How do you get a small helical protein to hold a surface made mostly of loops, where aromatic rings, charged side chains and exposed backbone lie side by side? That is the problem posed by our target, a DUF6884 domain-containing protein from Polyangiaceae.

Here is the target: MFTEKQPGAKRVALVGCSALKNKKPAPAKDFYTSALFRAAYAYAEKTCDVVVIVSAFYGAVAPKTVLHPYDRSLRKFRKNDREDWGARTIGELLSAFNPPPQLVILAGKVYADALVHGAHWHNLPRPEEPLRKIRGCGARVAWMKANTPDVKSSPCQWGNQ

And here is our starting minibinder, 70 residues long: QPEEDRRRLEIFSLVDEGRYEEAIEVLKKRKGAPVIDRKSLAYHILQQSKGKKEVEKEIEKIIKELEKLQ

This is the structural model for those sequences.
């Protein structure tokens, strides 16, 4: 899944999948088609060093990885199964990042809660959740658009150590 | 469903390790999963095994069979 080494990455976005999916194979960044996903991907690309897309079916995937249609939603799982998914998905990332980066979650509540659980399970720093106190898809999209810089932020002026 | 989840995860792990023939054998055991999901796993194996001629032949045969299902 997400196996490419990313040494020196400081901030890593975890962008949640959407129920709206392409009906044909497409790169993960184009496979999920909701306004919320597209705003989250655009925000992540400008504000983080690496963007990881998270899927109930595929786990952690790179944006360019071609995905095929599937029928699986974390919203249908019991709490323990969501937590297992979160721990496994975060675990897939562990070997790609050294030292562990700051995780930034841009996903719906069900996926975000599972990923926070997974980070805790693996003793990682608590992920940032920019959308946590913003309710509703429209408000979240508006916030992300308003906070997406025109030029990619310097990933880590402090991280040039 | 737990058994199908285990097999799905096993396939992804085997593919990540380059163990494509083993991933195909696990895929053949996934008779309880929806056809759309089985097709997605088969295409993932095909895509990741690019250049492995014998693996590609075997998985393409499975894809043809899955495409016949409704």
């Amino acid at each position: 899944m997400f196996t490419e080494k990313q040494p020196g990455a400081k901030r890593v976005a975890l962008v949640g999948c959407s129920a709206l999916k392409n009906k044909k194979p497409a790169p993960a960044k184009d496979f999920y088609t909701s306004a919320l996903f597209r705003a989250a991907y655009a925000y992540a690309e400008k504000t983080c060093d690496v963007v990881v897309i998270v899927s109930a079916f595929y786990g952690a995937v790179a944006p360019k990885t071609v995905l095929h249609p599937y029928d699986r939603s974390l919203r249908k799982f019991r709490k323990n199964d969501r937590e297992d998914w979160g721990a496994r998905t975060i675990g897939e990332l562990l070997s790609a990042f050294n030292p562990p980066p700051q995780l930034v979650i841009l996903a719906g509540k069900v996926y975000a809660d599972a990923l926070v659980h997974g980070a805790h399970w693996h003793n990682l720093p608590r992920p940032e959740e920019p959308l946590r106190k913003i309710r509703g898809c429209g408000a979240r999209v508006a916030w992300m658009k308003a906070n997406t810089p025109d030029v990619k932020s310097s990933p880590c002026q402090w991280g040039n150590q | 469903q737990p058994e199908e989840d285990r097999r799905r995860l096993e396939i992804f792990s085997l593919v990540d390790e380059g163990r494509y023939e083993e991933a195909i054998e696990v895929l053949k055991k996934r008779k309880g999963a929806p056809v759309i999901d089985r097709k997605s796993l088969a295409y993932h194996i095909l895509q990741q095994s690019k250049g492995k001629k014998e693996v590609e032949k075997e998985i393409e045969k499975i894809i043809k069979e899955l495409e016949k299902l409704q």

All the structures and binding outcomes that follow come from computation, and none has been measured.

From binder helix 1, D5 forms a salt bridge with target R72. Binder R8 lies against that arginine and target F57, hydrogen bonding to the F57 backbone. Binder L9 meets target R88, F12 covers target M1, F57 and Y58, and D16 bonds to the M1 backbone.

From helix 3, binder D37, S40 and L41 gather around target F57, while I36 rests on target P69 and Y70, and Y43 on target H68. Binder D37, S40 and Q47 hydrogen bond to the target backbone at D71, H68 and V66, respectively. Each variant is compared with the parent sequence, meaning the best design so far.

We begin with R to S at position 8, D to A at 37 and S to K at 40. Predicted affinity falls sharply, and no reliable bound arrangement emerges. All three original residues touch target F57 and bond to target backbone, so any of the edits could be responsible.

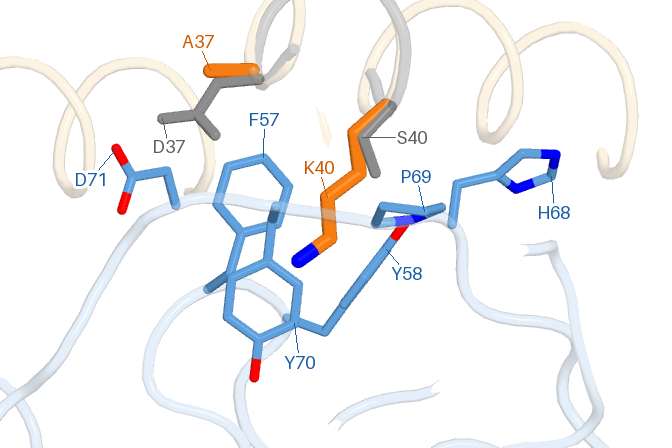
S to K at 40 and D to A at 37 are overlaid on the parent's pose near target F57, H68 and D71, with old side chains gray, new ones orange and target residues blue. Here and below, any dashes link polar atoms that lie close in one sampled model; the discussion ignores those that don't recur across predictions.

Next come R to M at position 8, L to Q at 9 and Q to F at 47. Computed binding goes far down, leaving the pose uncertain. Methionine and phenylalanine cannot donate side-chain hydrogen bonds to target F57 and V66, which may contribute.

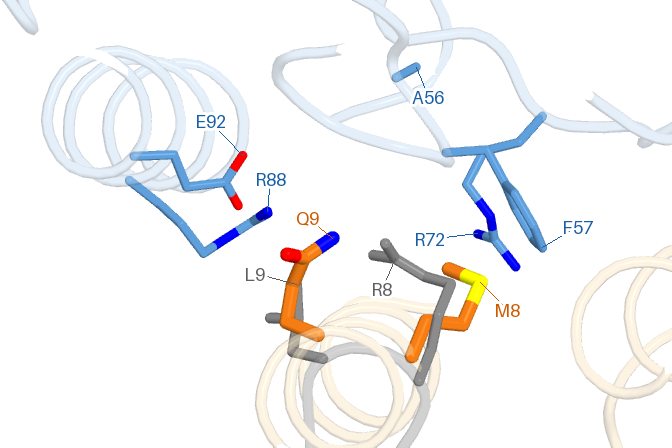
R to M at 8 and L to Q at 9 appear with target F57, R72 and R88.

Take D to T at position 5, I to V at 36 and S to N at 40. This is predicted to destabilize the complex greatly. Without a trustworthy pose we can only infer why: the charge facing target R72 disappears, and less hydrocarbon is available for target P69 and Y70.

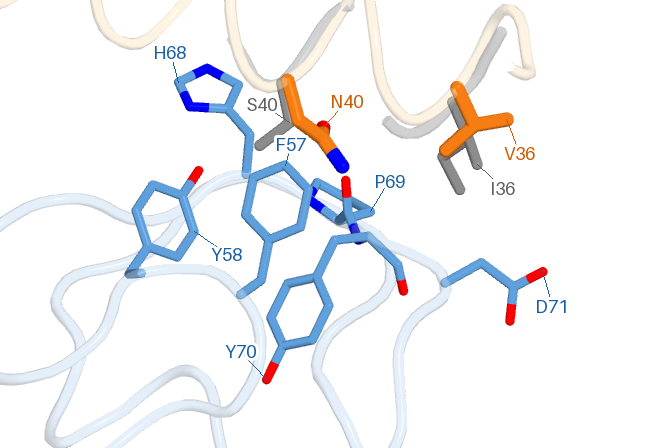
S to N at 40 and I to V at 36 are overlaid on the parent's pose beside target H68, P69 and Y70.

With D to Y at position 5, D to L at 37 and L to F at 41, predicted affinity falls steeply. The binder cannot be placed reliably. Losing the acid opposite target R72 and crowding target F57 are both plausible causes.

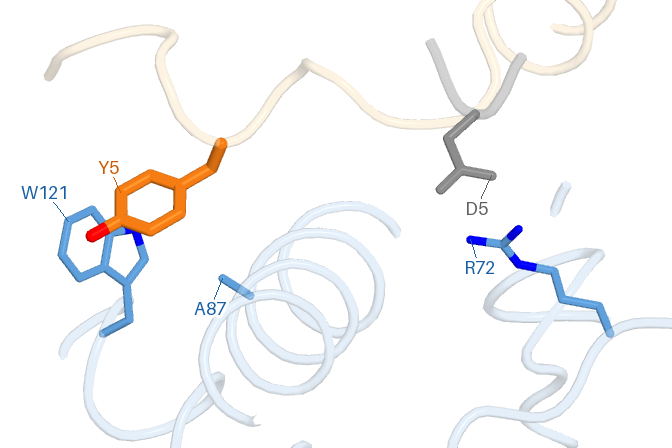
D to Y at 5 is laid onto the parent's pose near target R72, A87 and W121.

What about E to Q at position 17? Computed binding is essentially unchanged, and we keep the parent sequence. Neither side chain makes lasting contact with the target, so this charge seems to matter little.

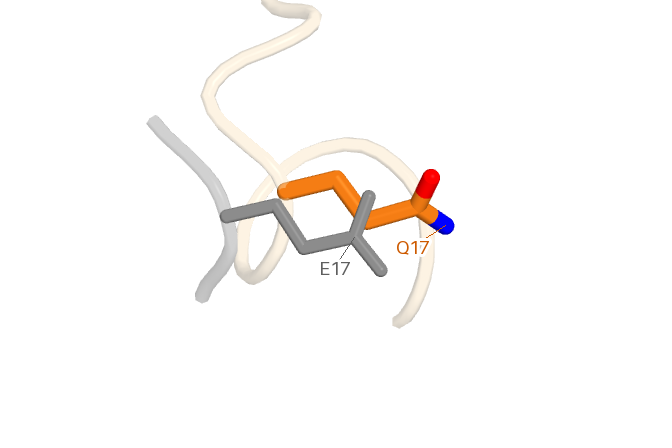
E to Q at 17 is shown with no target residue close enough to draw.

Now D to K at position 5, D to W at 16 and H to Y at 44. Computed binding goes down heavily, with no dependable pose. Lysine could repel target R72, while the other edits add bulk near target M1, which binder D16 bonds to and H44 only grazes.

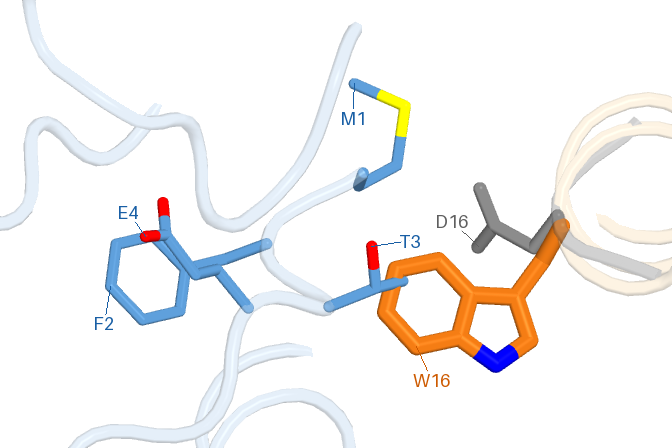
D to W at 16 is laid onto the parent's pose beside target M1 through E4.

Combine D to E at position 16, I to M at 36 and Y to A at 43, and predicted affinity falls. The geometry is unresolved, but alanine removes the ring lying against target H68, and methionine may fit target P69 and Y70 less well.

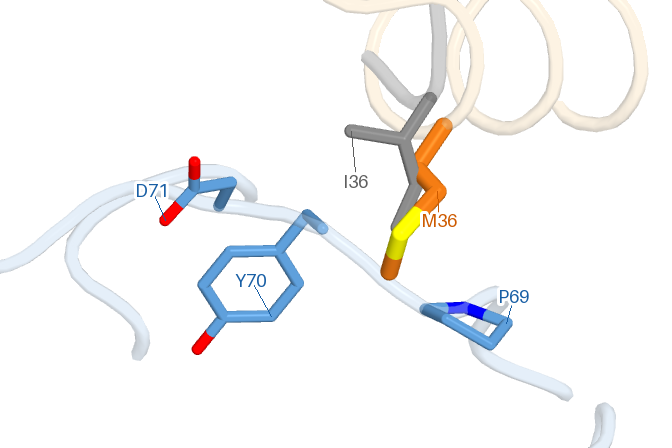
I to M at 36 appears with target P69, Y70 and D71.

The variant with L to S at position 9, F to H at 12 and Q to Y at 47 is predicted to destabilize the complex severely. No clear placement emerges. More polar side chains probably weaken the packing against target R88, F57 and Y58, and tyrosine may lose the bond to target V66.

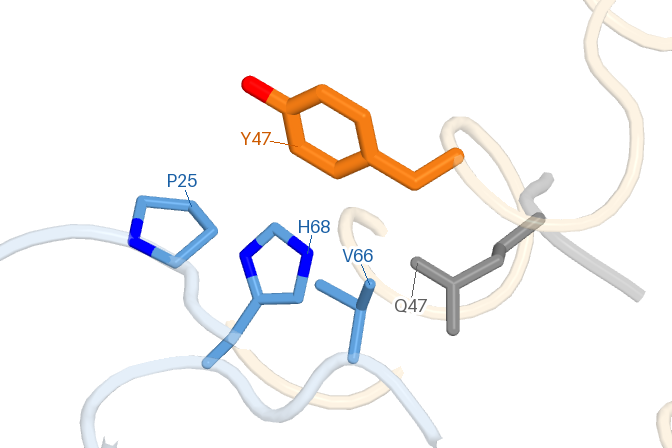
Q to Y at 47 appears with target P25, V66 and H68.

For Q to N at position 1, D to Q at 37 and S to A at 40, predicted affinity holds about level, so the parent sequence stays. Position 1 has no steady contact either way. Binder Q37 and A40 still meet target F57 but lose the backbone bonds to target D71 and H68, suggesting that those bonds are dispensable in this combination.

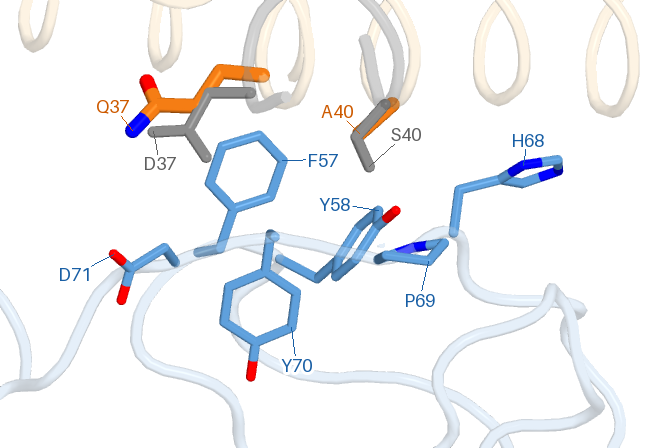
S to A at 40 and D to Q at 37 appear with target F57, H68 and D71.

Consider D to M at position 5 alone. Computed binding goes far down, and the pose becomes unreliable. This isolates position 5, and the likeliest explanation is the lost salt bridge to target R72.

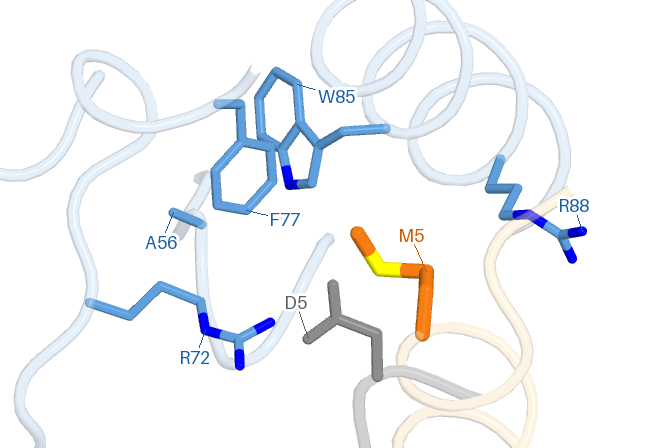
D to M at 5 is shown among target R72, F77, W85 and R88.

With I to E at position 36, predicted affinity falls. There is no convincing pose to inspect, but a carboxylate is presumably a poor replacement for hydrocarbon against the rings of target P69 and Y70, especially near target D71.

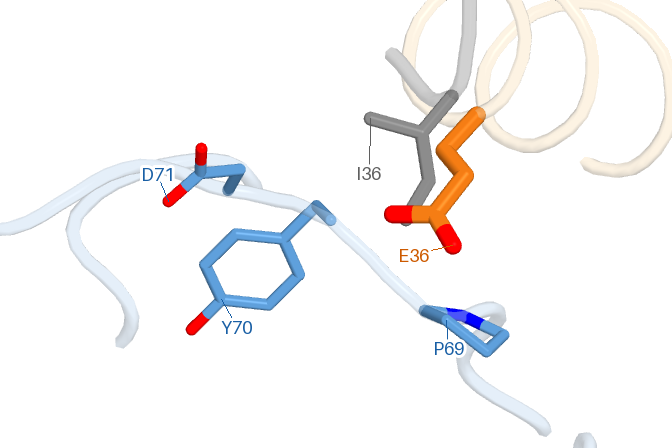
I to E at 36 is shown beside target P69, Y70 and D71.

Then we have D to E at position 5, S to A at 40 and Q to R at 48. Predicted affinity rises, and this becomes the parent sequence. Binder E5 keeps the salt bridge to target R72 with a longer reach. Binder A40 stays on target F57 while giving up H68, and R48 just brushes target M1. We cannot separate their contributions.

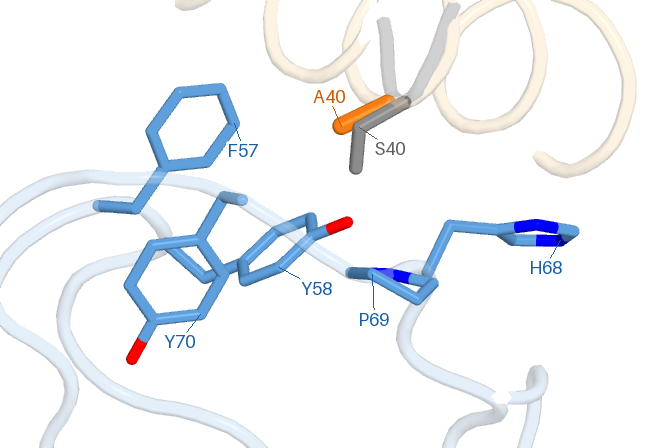
S to A at 40 is shown with target F57, Y58 and H68.

What about D to N at position 37? Computed binding goes up substantially, and the edit is carried forward. Both residues lie against target F57 and bond to the backbone of target D71, so those contacts alone do not explain it. Perhaps the neutral amide avoids repulsion from D71 and costs less to bury.

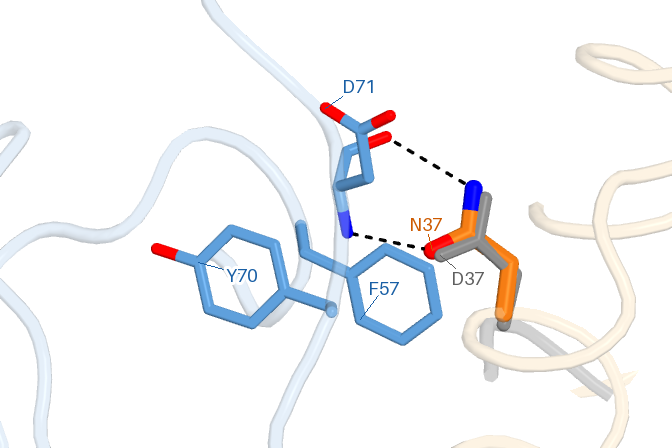
D to N at 37 is shown with target F57, Y70 and D71.

Next are L to H at position 9, G to K at 32 and N to D at 37. Predicted affinity falls sharply, and the binder shifts. Its H9 still meets target R88, D37 keeps target F57 and D71, and K32 finds no stable partner. Binder R8 moves away from target R88. The restored charge at 37 is a likely culprit, though the other edits may contribute.

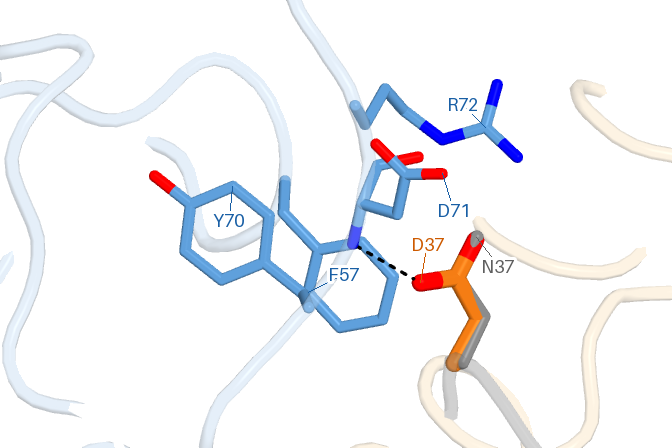
N to D at 37 appears with target F57, D71 and R72.

Together, P to K at position 2, R to M at 30 and E to D at 54 are predicted to stabilize the complex, and all three join the parent sequence. None of these positions steadily touches the target, before or after. Binder Q47 gains a hydrogen bond to target H68, but the contacts do not reveal how the edits produce it.

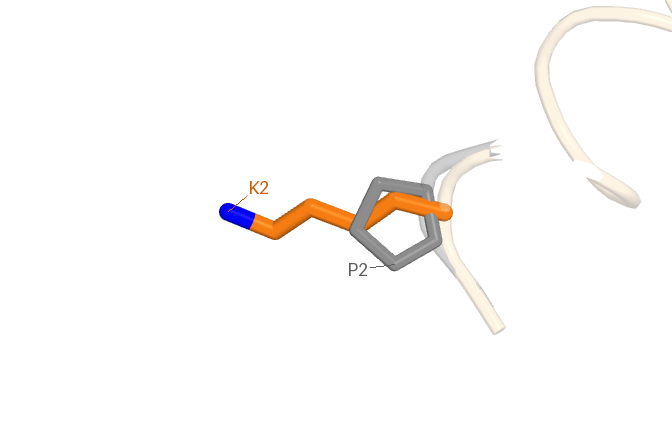
P to K at 2 is shown with no target residue within drawing range.

With S to R at position 13, P to K at 34 and K to R at 52, computed binding stays about the same, and the edits are not kept. Binder K34 gains a salt bridge to target D71, while positions 13 and 52 remain unengaged. Binder D16 regains its bond to target M1, but N37 loses packing against D71, so the changes may cancel.

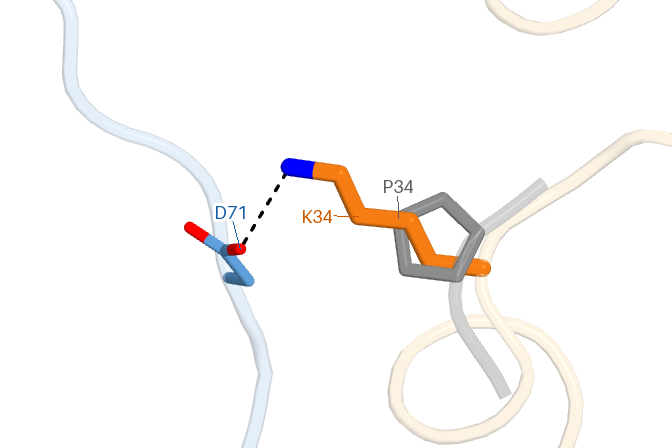
P to K at 34 is shown with target D71.

Take I to A at position 36, L to I at 41 and Q to R at 47. Predicted affinity falls a long way. Binder A36 hardly reaches target P69 and loses Y70, while R47 keeps the bond to target V66 but loses the one to H68. Binder I41 still meets target F57, A40 gains target H68, and R8 stops packing against target R72. The lost contacts plausibly dominate.

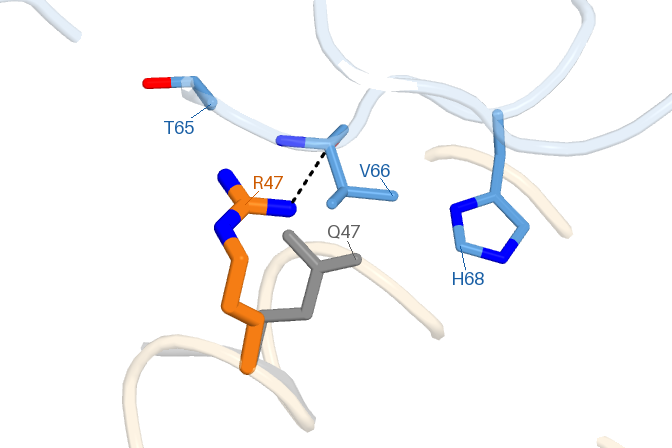
Q to R at 47 appears with target T65, V66 and H68.

The best design therefore carries K2, E5, M30, N37, A40, R48 and D54, with a confidently modelled interface and predicted affinity far above the start. Its sequence is: QKEEERRRLEIFSLVDEGRYEEAIEVLKKMKGAPVINRKALAYHILQRSKGKKDVEKEIEKIIKELEKLQ

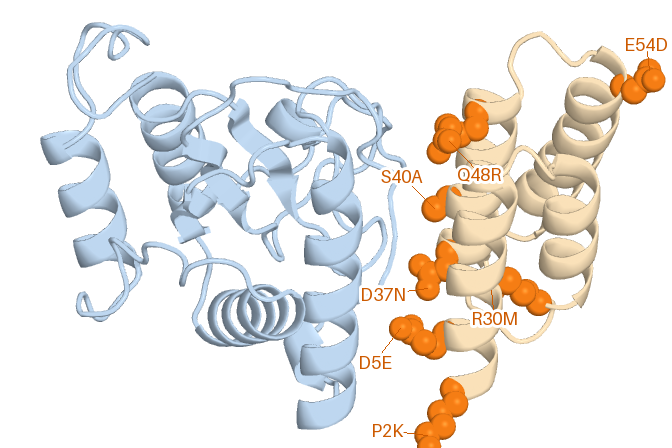
The whole final complex shows the target in pale blue, the binder in pale orange and side chains that differ from the start as orange spheres.

So what does this target want? The predictions favor an acid at binder position 5, where glutamate pairs with target R72 and R88, and neutral asparagine at 37, against target F57 and D71. They favor hydrophobic isoleucine at 36, over target P69 and Y70. Single edits support these three choices.

On less direct evidence, they favor surrounding target F57 with binder R8, F12, L41 and a small residue at 40. They also favor keeping binder L9 on target R88, Y43 on target H68, and Q47 bonded to target V66 and H68. They argue against removing the acid at 5, putting one at 36 or 37, enlarging 40, or trimming the side chains that cover the target's rings.